Client: My target is an ester cyclase from Chloroflexota: MAPGRGRKMSKENKDIVRRFLTELQNNKNLEIINELVSDDFVGHTAEIRGTAELKKVVGDNLSAFPVATITIEAQASEDDLVFTRYTTEGVHEGVYRGVAPTMEPVSYTVDTIHHLAGGKITEGWRIVDRLDIVHQIGAVT

My starting minibinder is: EKELSLEEVLEILGGMLSQLMEQFKNSENKEQEKKKIRTMKRIYLKFLRRYRRRERRRRRRRR

Where does it sit?

Consultant: Its opening loop pairs with a target strand at Q75. Its two helices cover the target's hydrophobic L81, F83, I113, W125 and I127, bordered by charged E47, E78, D79 and R85. All structures and effects here come from comparing predictions, not from measurements.

Client: Does the mutant with E to M at position 1, L to F at 4 and G to R at 15 retain, exceed or fall short of the starting binding?

Consultant: It is predicted to fall short, so the start remains the working design. Binder M1 gains packing, and F4 reaches beyond leucine's contacts to target T84 and R85. Binder R15 pairs with target D111 but sits near the like-charged R85, which loses its salt bridge to binder E11. Bulk or repulsion may outweigh the gains.

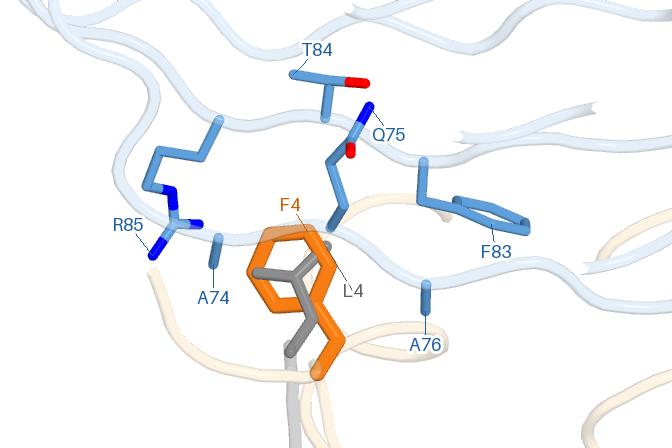
L to F at position 4, old side chain gray and new orange, with target A74, Q75, A76 and F83 in blue. Each close-up shows one of several predicted models, with close polar atoms joined by dashes; the text goes by what most predictions agree on, which may be fewer bonds.

Client: Summarise the consequence of L to I at position 4, E to A at 8 and M to V at 40.

Consultant: Greatly reduced predicted binding. The binder cannot be placed reliably, so its new contacts are unknown. Originally, binder L4 lies against target F83 and M40 against target I113 and W125; beta-branched replacements may fit poorly.

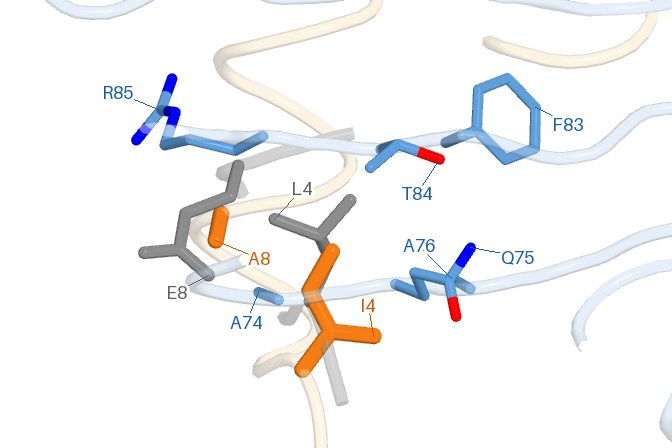
L to I at position 4 and E to A at 8, with target Q75, F83 and R85.

Client: Would L to F at position 4 with V to I at 9 mature affinity?

Consultant: No, it sharply erodes predicted affinity. Binder I9 meets target F83 as valine does, but F4 loses the backbone hydrogen bond to target Q75, suggesting that the ring disturbs strand pairing.

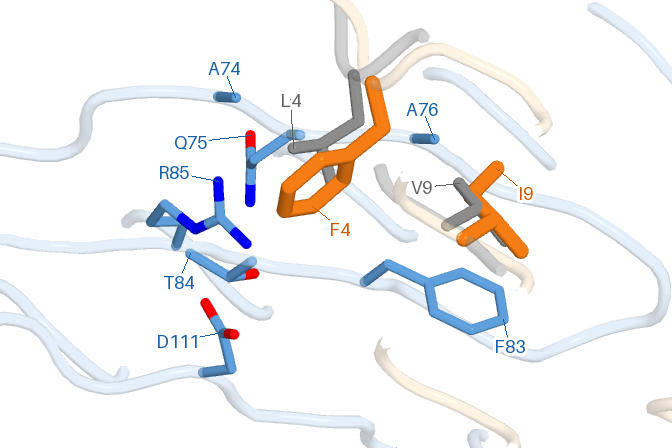
L to F at position 4 and V to I at 9, with target Q75, F83 and D111.

Client: What's the likely effect of L to Q at position 4 and K to E at both 36 and 46?

Consultant: Likely a large loss in binding. The binder shifts, and its polar Q4 gives up leucine's packing and backbone bond. The charge reversals in the second helix remove salt bridges to target E47, E78 and D79.

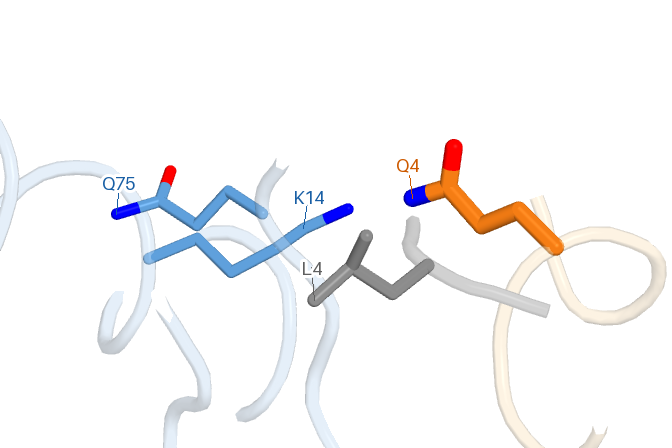
L to Q at position 4, with target K14 and Q75 and the old binder overlaid on the new pose.

Client: I'm planning L to F at position 4, M to L at 16 and Q to I at 19. What happens?

Consultant: Predicted binding decreases steeply. Binder F4 again loses its backbone bond. In the first helix, the shorter L16 keeps target W125 and I127 but drops T112, I113 and R126, while binder I19 leaves target T45.

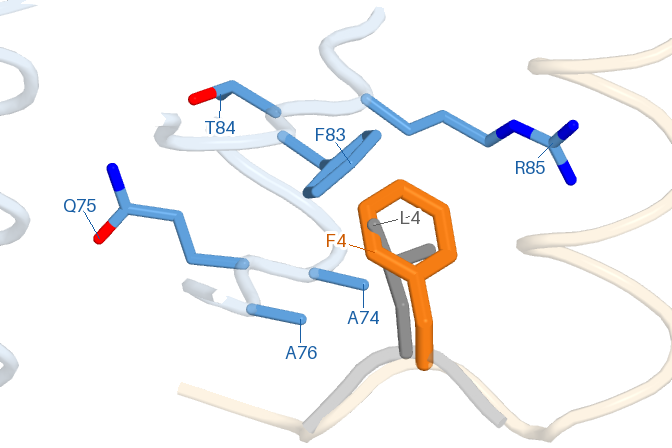
L to F at position 4, with target Q75, F83 and R85.

Client: Does it bind better with G to V at position 15, Q to L at 23 and F to L at 47?

Consultant: No, about the same in the model, so these mutations are not kept. Binder L23 loses a hydrogen bond to the target's T45 backbone, and binder L47 no longer reaches target F83. New packing of binder V15 against target I127 may compensate.

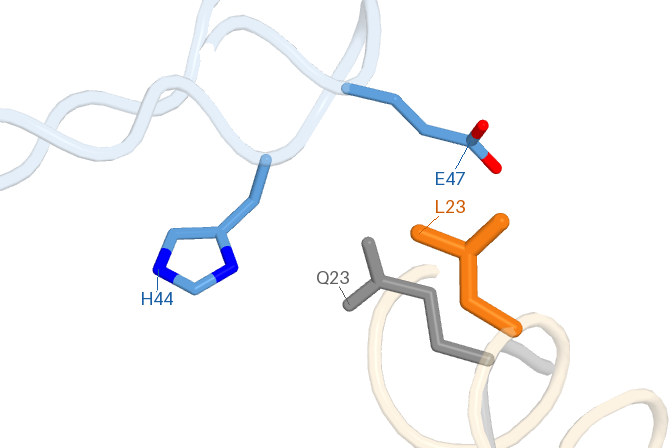
Q to L at position 23, with target H44 and E47 and the old binder overlaid on the new pose.

Client: How do L to F at position 4, E to M at 33 and I to A at 43 compare with the working design?

Consultant: Predicted binding falls far short, with no trustworthy placement to interpret. Alanine probably sacrifices the contact between binder I43 and target L81, but F4 is also suspect.

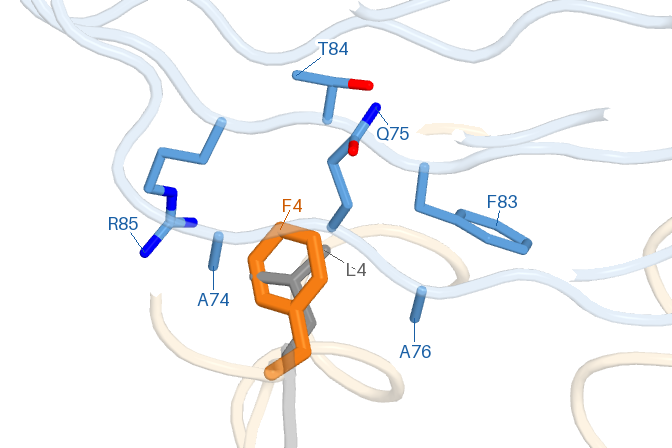
L to F at position 4, with target A74, A76 and F83.

Client: Sum up I to M at position 12 with E to R at 33.

Consultant: Reduced binding is expected. Binder M12 trades target I113 for F83. Binder R33 turns repulsion from target E47 into a salt bridge, but binder K36 loses its own bridge there, so the pairing may merely change hands.

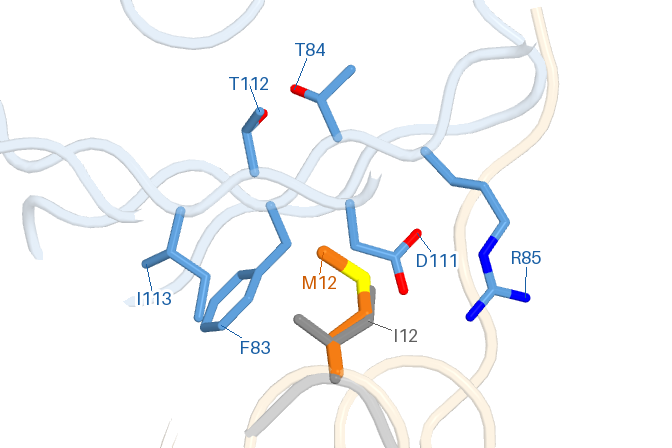
I to M at position 12, with target F83, D111 and I113.

Client: Would E to L at position 11 with F to E at 47 count as affinity-maturing?

Consultant: No, computed affinity erodes badly. Binder L11 cannot keep the salt bridge to target R85. Binder E47 loses the ring's contact with target F83 and puts a negative charge beside target E78. Both plausibly hurt.

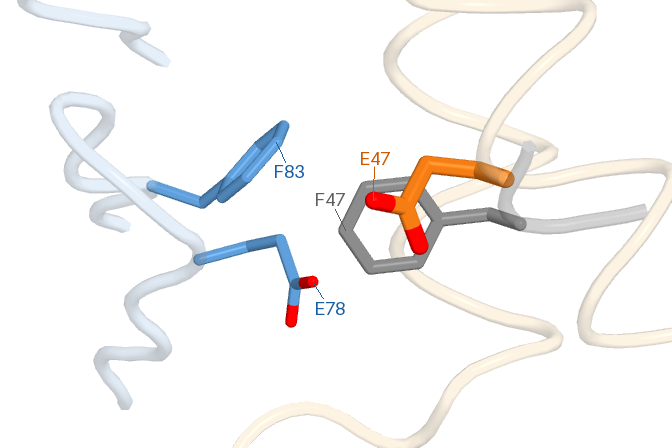
F to E at position 47, with target E78 and F83.

Client: What's likely with K to R at position 2 and F to I at 47?

Consultant: Likely no real change, and neither is kept. Binder R2 preserves the bond to target Q75, which runs through the backbone. Binder I47 loses target F83 but still meets E78, so a smaller hydrophobic residue seems tolerable.

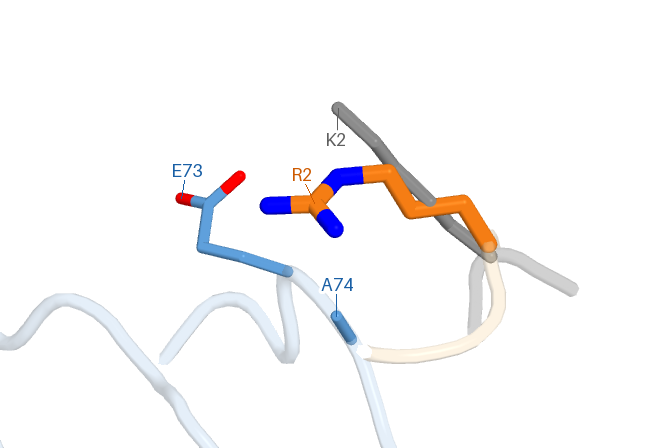
K to R at position 2, with target E73 and A74.

Client: Suppose I introduce E to M at position 1 and L to Y at 6. What happens?

Consultant: Predicted binding increases, and this becomes the working design. Binder M1 removes an acid near target D15 and lies against target R18, I72, A74 and Q75. Binder Y6 hydrogen-bonds to target E78, where leucine has no lasting contact. Either mutation could be responsible.

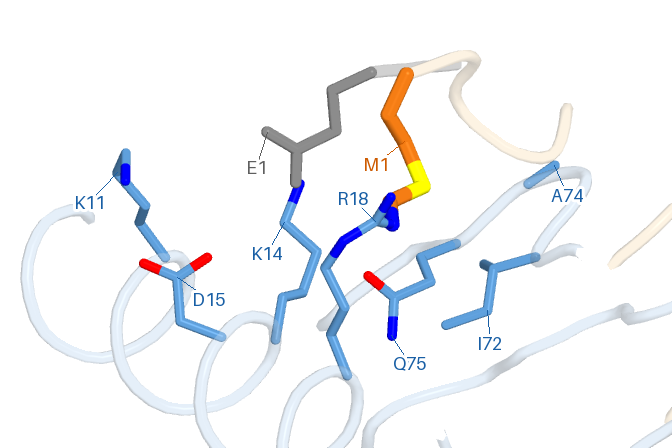
E to M at position 1, with target D15, R18, I72, A74 and Q75.

Client: Does that design bind better with T to K at position 39 and I to M at 43?

Consultant: No, predicted binding is about the same, so neither carries forward. Binder K39 gains a salt bridge to target E123, and binder M43 reaches target L81 and W125, whereas isoleucine only grazes L81. These added contacts don't explain the flat result.

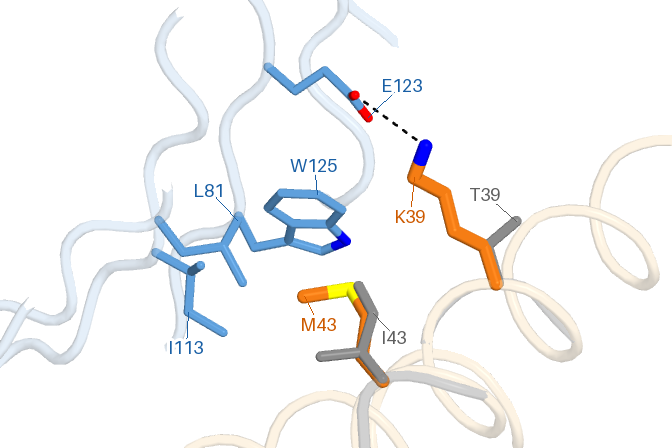
I to M at position 43 and T to K at 39, with target L81, E123 and W125.

Client: Does L to F at position 4 with Q to I at 19 retain, exceed or fall short of the working design's binding?

Consultant: It falls far short in the prediction. Binder I19 moves from target T45 to I127 and D129. Binder F4 keeps its backbone bond but reaches target R85, which loses salt bridges to binder E8 and E11.

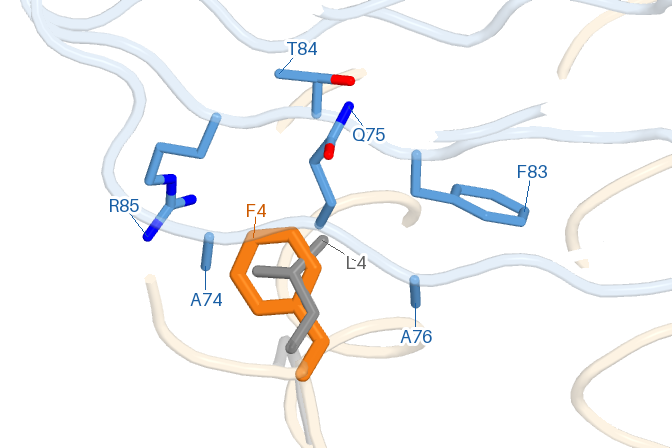
L to F at position 4, with target F83, T84 and R85.

Client: Summarise L to F at position 4 with R to K at 50.

Consultant: Much reduced binding is predicted. Binder K50 keeps the bridge to target E78 but loses D79. Binder F4 again meets target R85, whose bridge to binder E8 disappears.

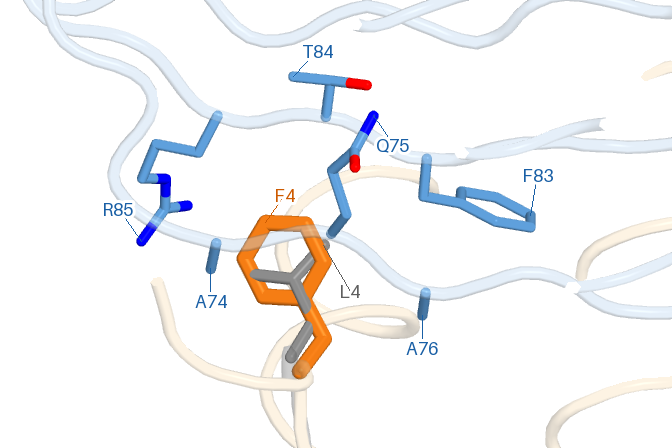
L to F at position 4, with target Q75, T84 and R85.

Client: Would E to T at position 33, I to V at 43 and F to Y at 47 mature affinity?

Consultant: No, modelled affinity erodes. Binder T33 makes no stable contact, and V43 rests on target L81. Binder Y47 hydrogen-bonds to target E78 and the S77 backbone but leaves L81 and F83, perhaps a poor exchange for hydrophobic burial.

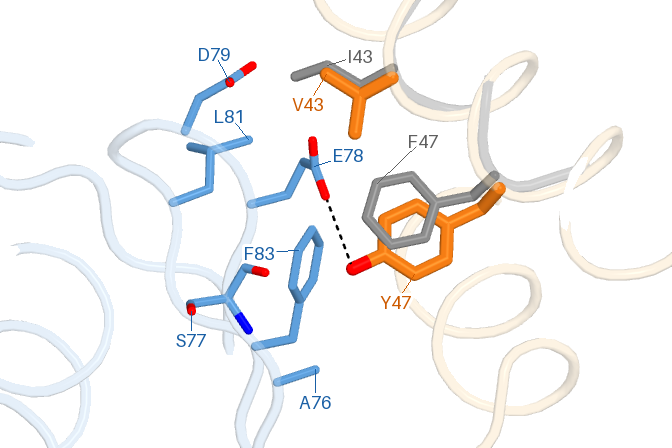
F to Y at position 47 and I to V at 43, with target S77, E78, L81 and F83 and the old binder overlaid on the new pose.

Client: What's the likely effect of L to F at position 4 with Q to L at 32?

Consultant: Likely a large loss in binding. Position 32 scarcely engages the target before or after, while binder E8 and E11 lose their bridges to target R85. Every F4 mutant fares worse, suggesting the ring is too bulky, though it never appears alone.

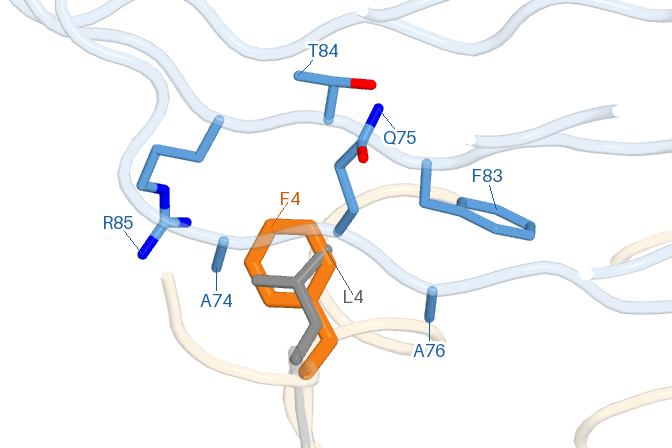
L to F at position 4, with target A76, F83 and R85.

Client: Is binding better with Q to L at position 32, E to W at 33 and I to M at 43?

Consultant: Yes, better in the prediction, and all three join the working design. Binder L32 now lies against target E47, and binder W33 removes a like charge near it while making only glancing contact. Binder M43 spans target L81 and W125. Charge relief and packing may combine, but no mutation is isolated.

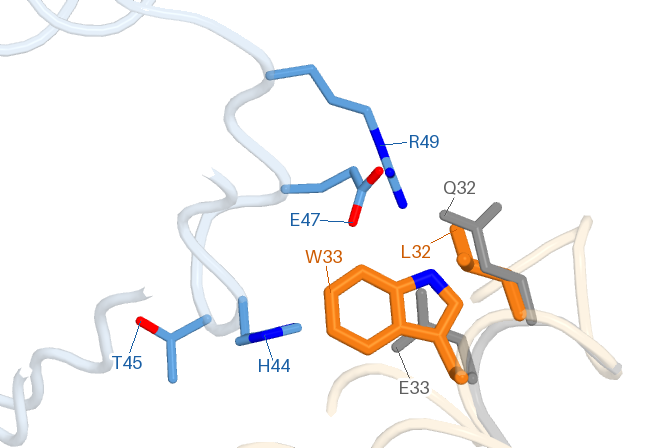
E to W at position 33 and Q to L at 32, with target H44, T45, E47 and R49.

Client: Which design is best overall?

Consultant: The one carrying M1, Y6, L32, W33 and M43, with a confidently modelled interface and far better predicted binding than the start: MKELSYEEVLEILGGMLSQLMEQFKNSENKELWKKKIRTMKRMYLKFLRRYRRRERRRRRRRR

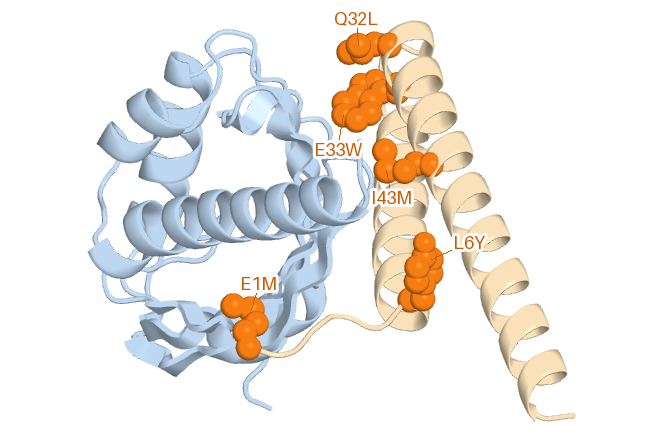
The final complex, target pale blue and binder pale orange, with mutated side chains as orange spheres.

Client: What does this target want from a binder?

Consultant: The predictions favor leucine at binder position 4, with backbone pairing to target Q75, and hydrophobic side chains at 9, 12, 13, 16, 40, 43 and 47 over the sheet. Around these, they favor acids at 8 and 11 facing target R85, and bases at 36, 46 and 50 facing target E47, E78 and D79. Binder M1 with Y6, and L32 with W33 and M43, are favored as groups.

Although the evidence comes from combined mutations, the predictions argue against replacing binder L4, reversing those basic charges or putting polar groups at position 47. Extra contacts offer little when they displace existing packing or salt bridges.